# A nanobody against a sigma24 factor

The target was an RNA polymerase sigma24 factor from Pseudonocardiaceae, possibly a single domain of it: MPDARFEEFVRAQSPGLLRLAFLLVNDRGYAEDLVQTALLRTALRWHRVLEHPEAYARQVLVNLARDRWRRVKRRVVEQPLNDVVAPPDPSDHARSVVNQQAVRQAVAALPQRQREVVVLRFFADLSVAETAQTMGITEGTVKSQTHRALLLLRQSLDGSETFQEANDVH

The starting nanobody, numbered sequentially rather than by an antibody scheme: EVQLVESGGGLVQTGGSLRLSCTASGSWFSHDSNGWYRQVPGTQYELVAGIDRDEETYYEDSVKGRFTISRDNAKNTLYLQMNSLKPEDTGMYYCAGLDWTLLILSWGQGTQVTVSS

Predicted starting complex, target first:
């Protein structure tokens, strides 16, 4: 018979776990399957993980996503873009829209450790300490990977001059 | 879009100090990741220091203890206090900011720091 505390845990945590899973695997159906598996494993260990079931569920989810990542790491990145640059607006507006999508794609293409840090820290809103514990790395490594990820994102987008020239294709 | 403008660079002698500023419009920078990066022309960018939404800071080993990153969220301004400067600190210094919720990344055009022996 399900524990009333577990049922409340599931209700409270499922939306956040789903967001986390989407960011880790970028596949809606698979993300939902991962969350269900993580919740099932948490239920099976409910009495052993009672103090920190959120952390356990997140750890299970990250580990499951790592298996998926190894299997599909060769997937091609689709080309930009909203190739559409619609309005006769200044390129600032079109560049801003492309910037959001390009950043999202660049985050999805980050090396696995950096992407895990970014997703846990800023999408799951974990502290540096919680992220380090979940990933089994040091707090210093969490901090360095965060800001190296920002550098990689900048470098990836620094050569985005083709955005403006793509619009100049006659 | 948010524009970043760096200032405070210049020529300084070894052992001197400079304070870099990076100013941004809009409120999104007050809440997320900011960093200072530097480049000697012809080389790769190097992370210098970073600060995130909960004020956790990071410093490369080569600047730890000499440089201090800080942020005034009310003024949308990021700072880098650079003390005990060395010729190896010479380079173009850039600030960058990323809002992880909106997925907006901005960076500036840089300010030159030159440390003479």

All structures here were computed, and every binding outcome is a prediction drawn from those models.

## The site

The site was largely helical. The binder's CDR3 lay on a nonpolar surface including target Val103, Val118, Phe122, Leu150 and Leu153. In CDR2, Asp52 and Asp54 formed salt bridges with target Arg121, and Glu56 with target Lys143. Framework Tyr37, Tyr45 and Leu47 met the target helix running from His147 to Arg154.

## CDR3 and the surface around target Val103

The predicted outcome of p.Ser33Gly/p.Tyr58Arg/p.Leu98Thr/p.Leu103Arg for engagement of the target was a large loss. No reliable complex emerged. In CDR3, Leu98 had rested on target Leu150, and Leu103 on target Val103 and Arg104, while CDR2 Tyr58 had hydrogen-bonded to target Arg148. Arginines beside these basic residues may have been repelled, though any of the changes could have contributed.

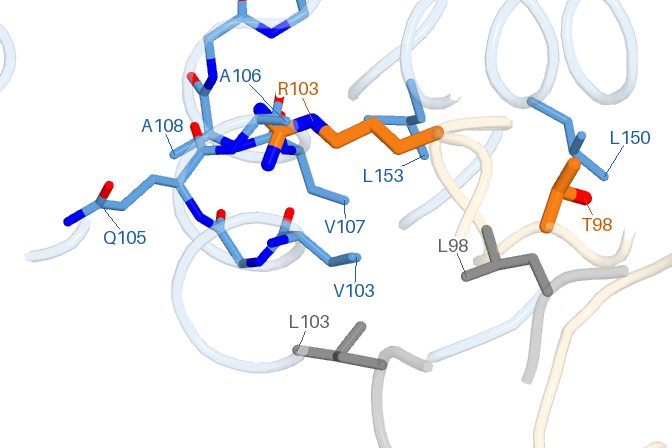
The p.Leu103Arg and p.Leu98Thr changes on the earlier pose near target Val103, Arg104 and Leu150, with old side chains gray, new ones orange and target residues blue. These views use one predicted model apiece and draw its polar contacts as dashes; the text counts only contacts that most of the models share.

Applied to the current lead, still the starting design, p.Ala96Pro/p.Leu103Arg was predicted to be roughly binding-neutral. Yet the nanobody docked differently. Ala96, at the base of CDR3, had grazed target Leu150, and neither new residue held a lasting contact. The contacts did not explain the even result, and the lead stayed.

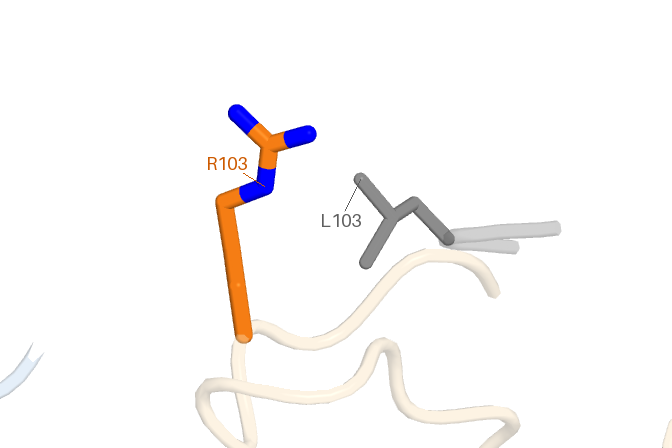
The p.Leu103Arg change, with the old binder laid onto the new pose and no target residue close enough to draw.

What p.Ile51Leu/p.Leu103Arg did to predicted binding, relative to the current lead, was reduce it. CDR2 Ile51 had only brushed target His147; in another altered pose, neither Leu51 nor Arg103 engaged the target. No mutant carrying Arg103 had kept the original pose, suggesting a poor match with target Arg104.

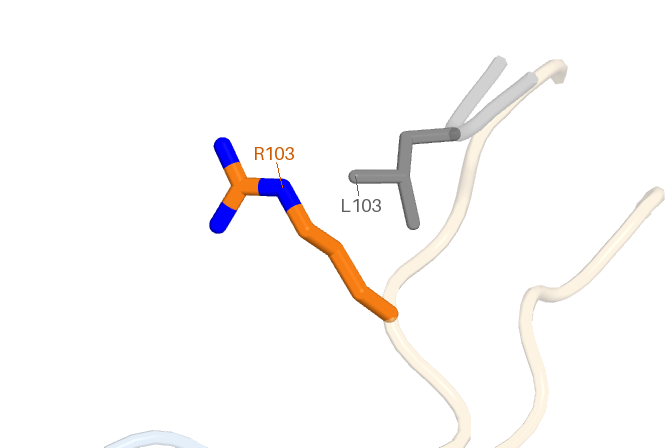
The p.Leu103Arg change, with the old binder on the new pose and no target residue within drawing range.

For p.Leu102Lys/p.Leu105Ala, the computed outcome was an improvement, and this mutant became the current lead. In CDR3, Lys102 only skimmed target Gln100, where leucine had made a backbone hydrogen bond. Ala105 gave up leucine's packing on target Leu150, Leu153, Arg154 and Leu157 but paired backbone to backbone with target Val98. The pose shifted, moving framework Tyr37's hydrogen bond from the backbone of target His147 to that of Leu150. A smaller side chain may have let the loop reseat, although the changes were not separated.

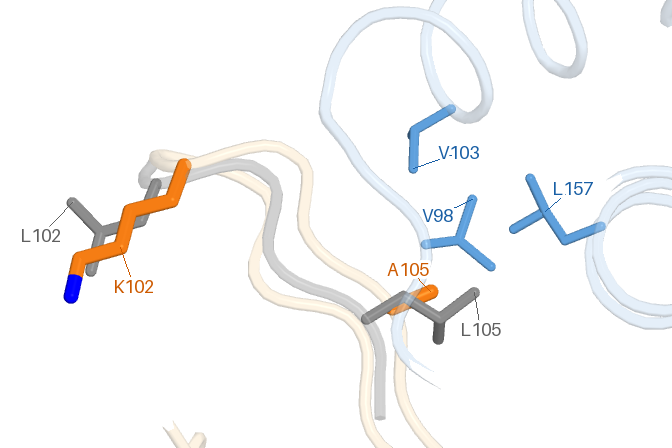
The p.Leu105Ala and p.Leu102Lys changes near target Val98, Val103 and Leu157, with the old binder on the new pose.

## CDR3 and the target's Phe122–Leu153 patch

Applied to this lead, p.Leu98Phe/p.Thr101Lys/p.Leu103His was predicted to disfavor binding strongly. The model found no dependable pose. Binder Leu98 had packed on target Val103, Thr101 had been free, and Leu103 had lain against target Gln100, Val103 and Phe123. A bulkier ring and a polar imidazole together might have disturbed that seating.

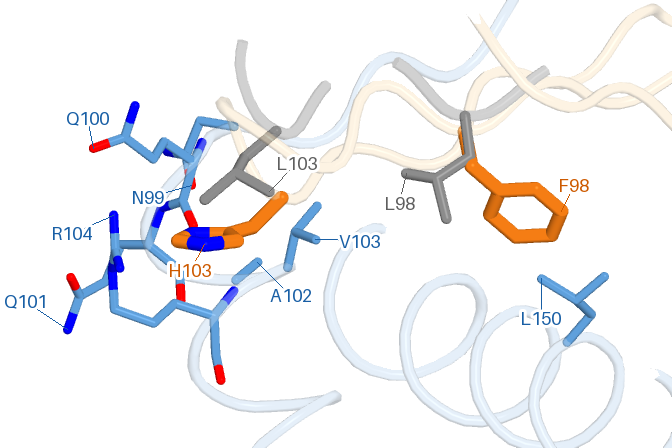
The p.Leu103His and p.Leu98Phe changes on the earlier pose, near target Gln100, Val103 and Leu150.

Relative to the current lead, p.Arg53Ser/p.Glu56Asp/p.Trp100Phe/p.Lys102Leu sharply reduced predicted binding. Again the complex could not be placed with confidence. In CDR2, serine removed the charge with which Arg53 had bridged to target Asp125, and aspartate shortened the reach toward target Lys143. In CDR3, a smaller ring replaced Trp100, which had covered target Val118, Phe122, Phe123 and Leu153. The loss could not be assigned to one change.

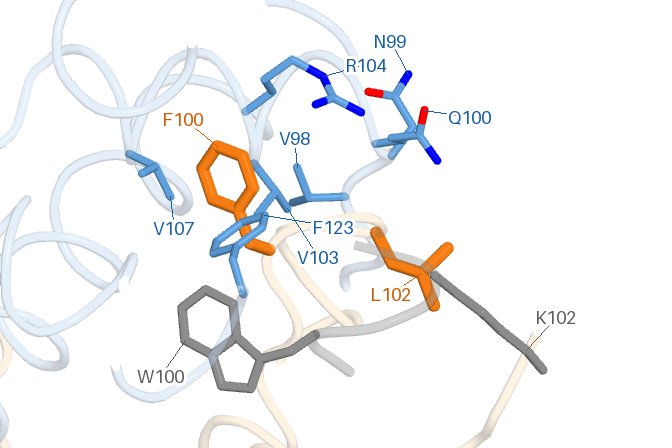
The p.Trp100Phe and p.Lys102Leu changes on the earlier pose, near target Gln100, Val107 and Phe123.

The predicted outcome of p.Leu98Phe/p.Trp100Phe/p.Thr101Lys was a gain, giving a new lead. Binder Phe98 packed on target Leu150 and Leu153 instead of Val103. Phe100 kept tryptophan's partners and added target Val107 and Leu150, while Lys101 formed a salt bridge with target Asp125. The backbone bond from Ala105 was lost. Each change had already appeared in a losing mutant, so context mattered; perhaps the two phenyl rings fitted this nonpolar patch best as a pair.

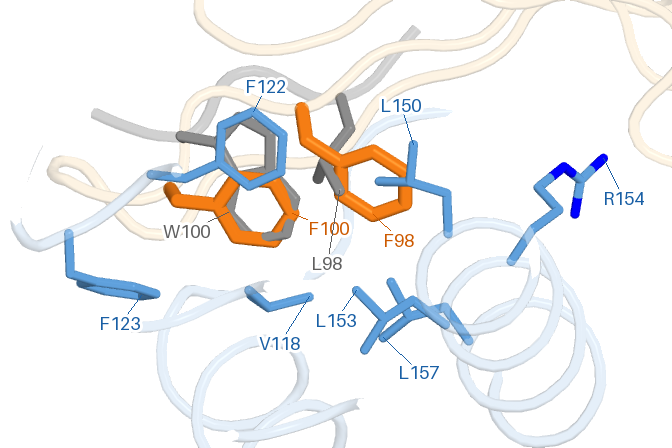
The p.Trp100Phe and p.Leu98Phe changes against target Val118, Phe122, Phe123, Leu150 and Leu153.

Applied to the current lead, p.Glu56Asn/p.Phe98Leu/p.Phe100Leu heavily disfavored modeled binding. No convincing pose remained. The leucines kept CDR3 hydrophobic but offered less surface than the rings that had covered target Leu150 and Leu153, and may have underfilled the patch. Asparagine also removed the CDR2 charge facing target Lys143.

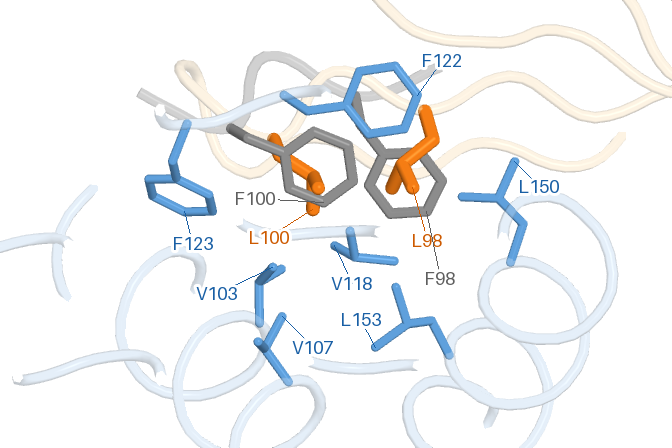
The p.Phe100Leu and p.Phe98Leu changes near target Val107, Phe122, Leu150 and Leu153.

## CDR1, CDR2 and the target's Arg121–Asp125 edge

What p.Asp54Asn/p.Tyr58Phe/p.Tyr59Gly/p.Phe98Leu did to predicted binding was reduce it greatly. The docking became uncertain. In CDR2, Asp54 and Tyr58 had both held target Arg121, and the changes removed the charge of one and the hydroxyl of the other. Gly59 may have loosened the backbone, while CDR3 again lost a ring.

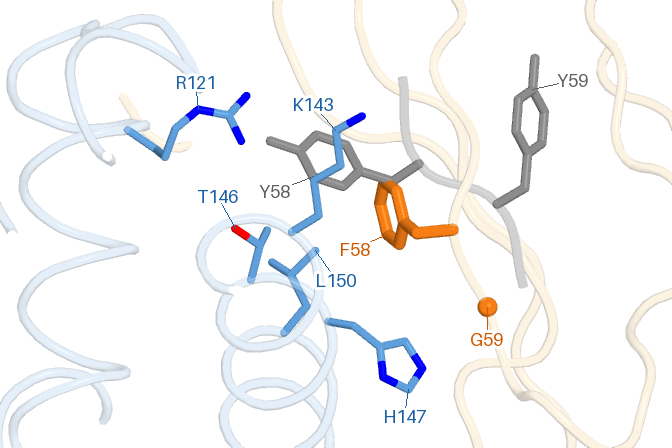
The p.Tyr58Phe and p.Tyr59Gly changes near target Arg121, Lys143, Thr146 and His147.

For p.Asp32Gln/p.Ser33Val/p.Lys101Arg/p.Lys102Leu, the predicted outcome was essentially no change, and the lead stood. In CDR1, Gln32 removed a negative charge close to target Asp125 and hydrogen-bonded to the backbone of target Phe122, while Val33 kept serine's packing on target Phe122 and Leu150. In CDR3, Leu102 retained a backbone bond to target Gln100, but Arg101 lost the salt bridge to Asp125. Gains and losses may have canceled.

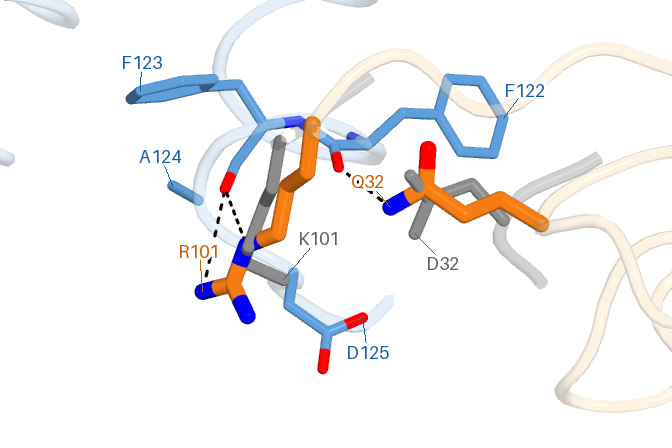
The p.Lys101Arg and p.Asp32Gln changes beside target Phe122, Phe123 and Asp125.

Applied to the current lead, p.Asp32Glu/p.Asp52Thr/p.Asp54Tyr/p.Ser106His was computed to disfavor binding severely. No trustworthy pose was obtained. Both CDR2 carboxylates that had paired with target Arg121 were gone, a plausible cause, and Glu32 preserved the negative charge near target Asp125. CDR3 Ser106 had had no regular partner.

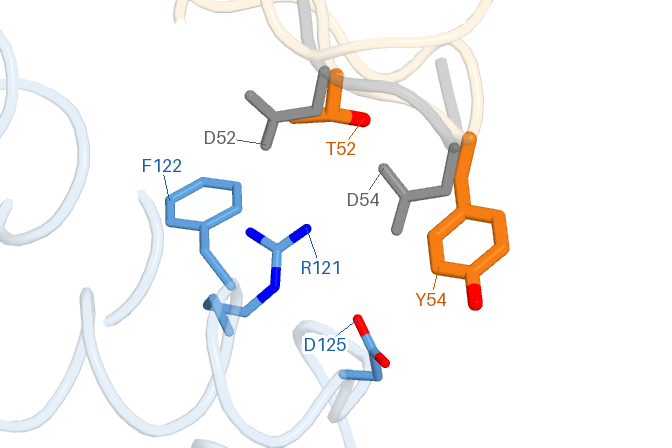
The p.Asp54Tyr and p.Asp52Thr changes on the earlier pose, near target Arg121, Phe122 and Asp125.

Relative to the current lead, p.Asp32Tyr/p.Asp54Thr/p.Leu103Gly/p.Ser106Asn lowered predicted binding. The nanobody adopted a different pose, with Thr54 grazing target Asp33 and the other new residues unengaged. Losing both a salt bridge to target Arg121 and the leucine that had covered target Val103 and Phe123 probably weakened the original placement.

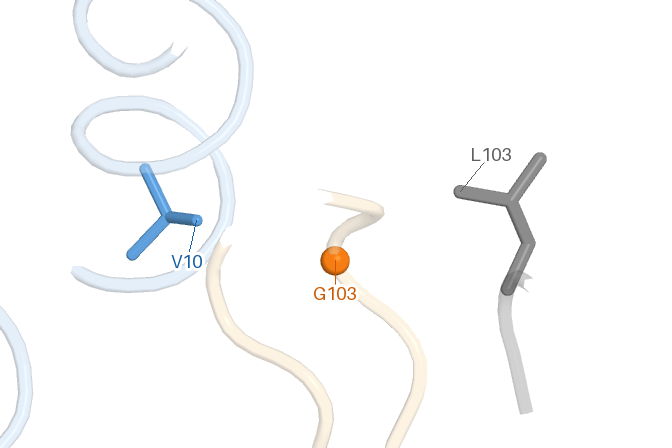
The p.Leu103Gly change near target Val10, with the old binder on the new pose.

## The CDR3 flank and neighboring loops

The modeled outcome of p.Asp32Ile/p.Lys102Gln/p.Ile104Ser/p.Ser106Leu was a loss. CDR1 Ile32 did not keep aspartate's contact with target Phe122, and CDR3 Gln102 lost the backbone bond to target Gln100. Ser104, like isoleucine, only brushed the target, and Leu106 found no partner. Binder Leu103 also came off target Arg104, so the edges of the interface seemed to have loosened.

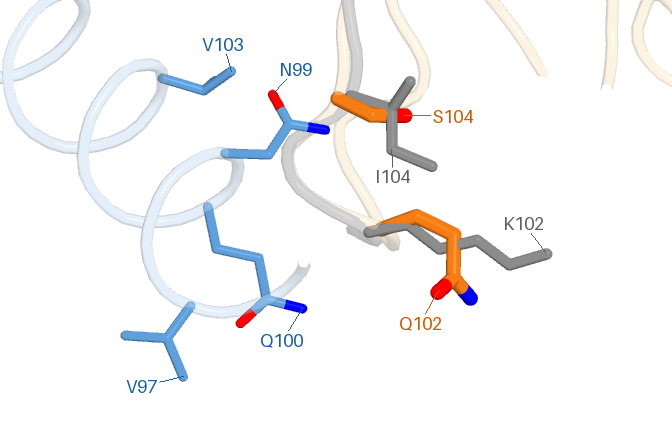
The p.Lys102Gln and p.Ile104Ser changes near target Asn99, Gln100 and Val103.

Applied to the current lead, p.Tyr59Thr/p.Ile104Val was predicted to disfavor binding. CDR2 Thr59 lost a glancing contact with target His147, and CDR3 Val104 remained peripheral. These small differences explained little. The effect may have been indirect, since binder Thr57 lost its backbone hydrogen bond to target Lys143, although Arg53 gained a bond to the backbone of target Arg121.

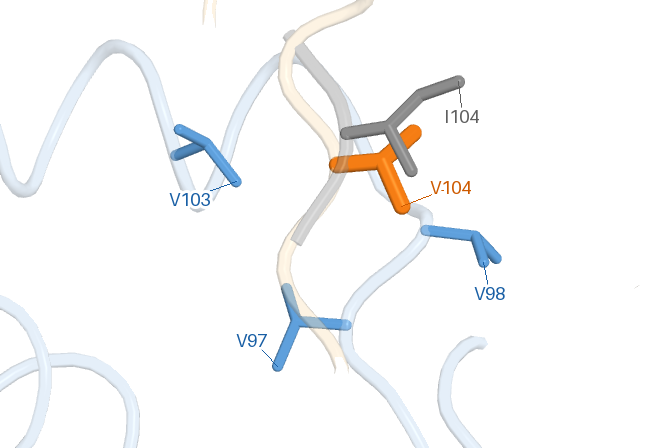
The p.Ile104Val change near target Val97, Val98 and Val103.

What p.Asp52Asn/p.Phe100His/p.Lys102His/p.Leu103Thr did to computed binding was weaken it. The nanobody moved to another surface, where Asn52 hydrogen-bonded to target Thr37 and His102 packed on target Val35, Gln36 and Leu39. Neutralizing a partner of target Arg121 while making CDR3 positions 100 and 103 more polar probably spoiled the match to the original site.

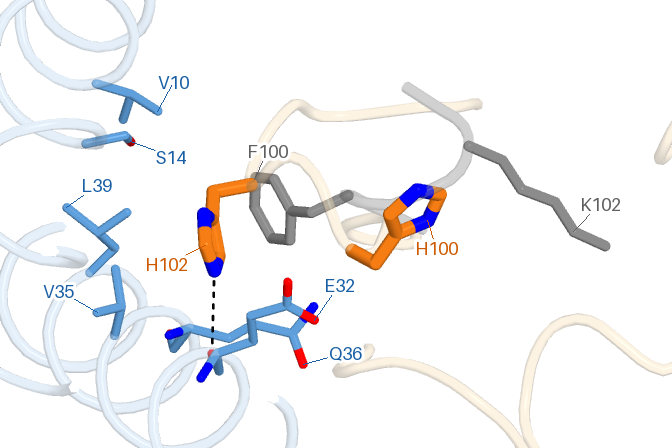
The p.Lys102His and p.Phe100His changes near target Val35, Gln36 and Leu39, with the old binder on the new pose.

For p.Phe29Ser/p.Ser33Ile/p.Glu56Asn/p.Leu103His, the predicted outcome was an improvement, and the mutant took the lead. CDR1 position 29 stayed clear of the target, while Ile33 offered target Phe122 and Leu150 a larger nonpolar side chain than serine had. CDR2 Asn56 gave up the salt bridge to target Lys143 but still packed on target Val128. CDR3 His103 kept leucine's partners, and Lys101 gained a hydrogen bond to the backbone of target Phe122. Tighter packing around Phe122 and Leu150 may have helped, but no change was isolated.

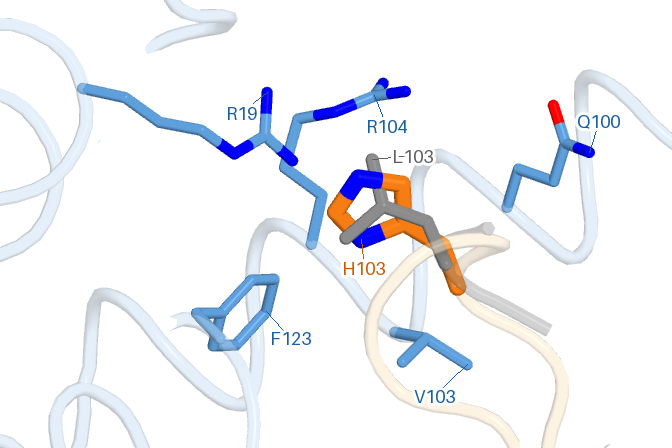
The p.Leu103His change among target Arg19, Gln100, Val103, Arg104 and Phe123.

## What the target wants

That last mutant was the best overall, with a confidently modeled interface and far better predicted binding than the start. It carried p.Phe29Ser/p.Ser33Ile/p.Glu56Asn/p.Leu98Phe/p.Trp100Phe/p.Thr101Lys/p.Leu102Lys/p.Leu103His/p.Leu105Ala.

Its sequence: EVQLVESGGGLVQTGGSLRLSCTASGSWSSHDINGWYRQVPGTQYELVAGIDRDENTYYEDSVKGRFTISRDNAKNTLYLQMNSLKPEDTGMYYCAGFDFKKHIASWGQGTQVTVSS

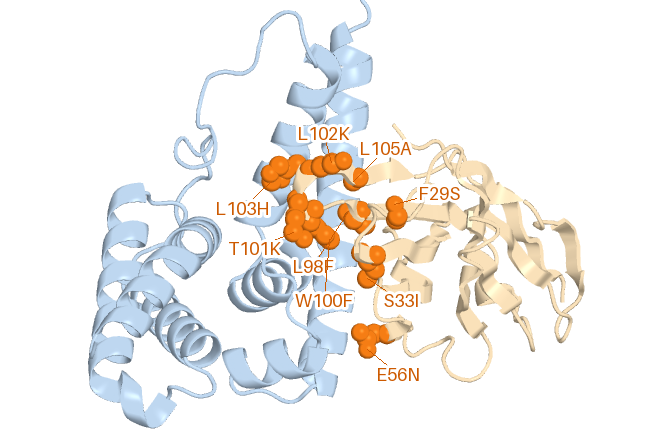
The whole final complex, with the target pale blue, the binder pale orange and side chains that differ from the start as orange spheres.

The predictions favored a nonpolar center, with phenylalanines at binder positions 98 and 100 and isoleucine at 33, over the patch around target Phe122, Leu150 and Leu153. At its edge they favored Asp52 and Asp54 facing target Arg121, and Lys101 facing target Asp125. Binder position 103 accepted leucine or histidine, a small residue suited 105, and the charge at 56 was dispensable. Tyr58 and the framework residues Tyr37, Tyr45, Leu47 and Trp107 lined the target helix from Lys143 onward.

The predictions argued against replacing either CDR2 aspartate, trading the paired rings for leucines, or placing arginine, glycine or threonine at binder position 103. Because changes always came in groups, these were preferences of combinations, and a residue present in a losing mutant could still serve well among different neighbors.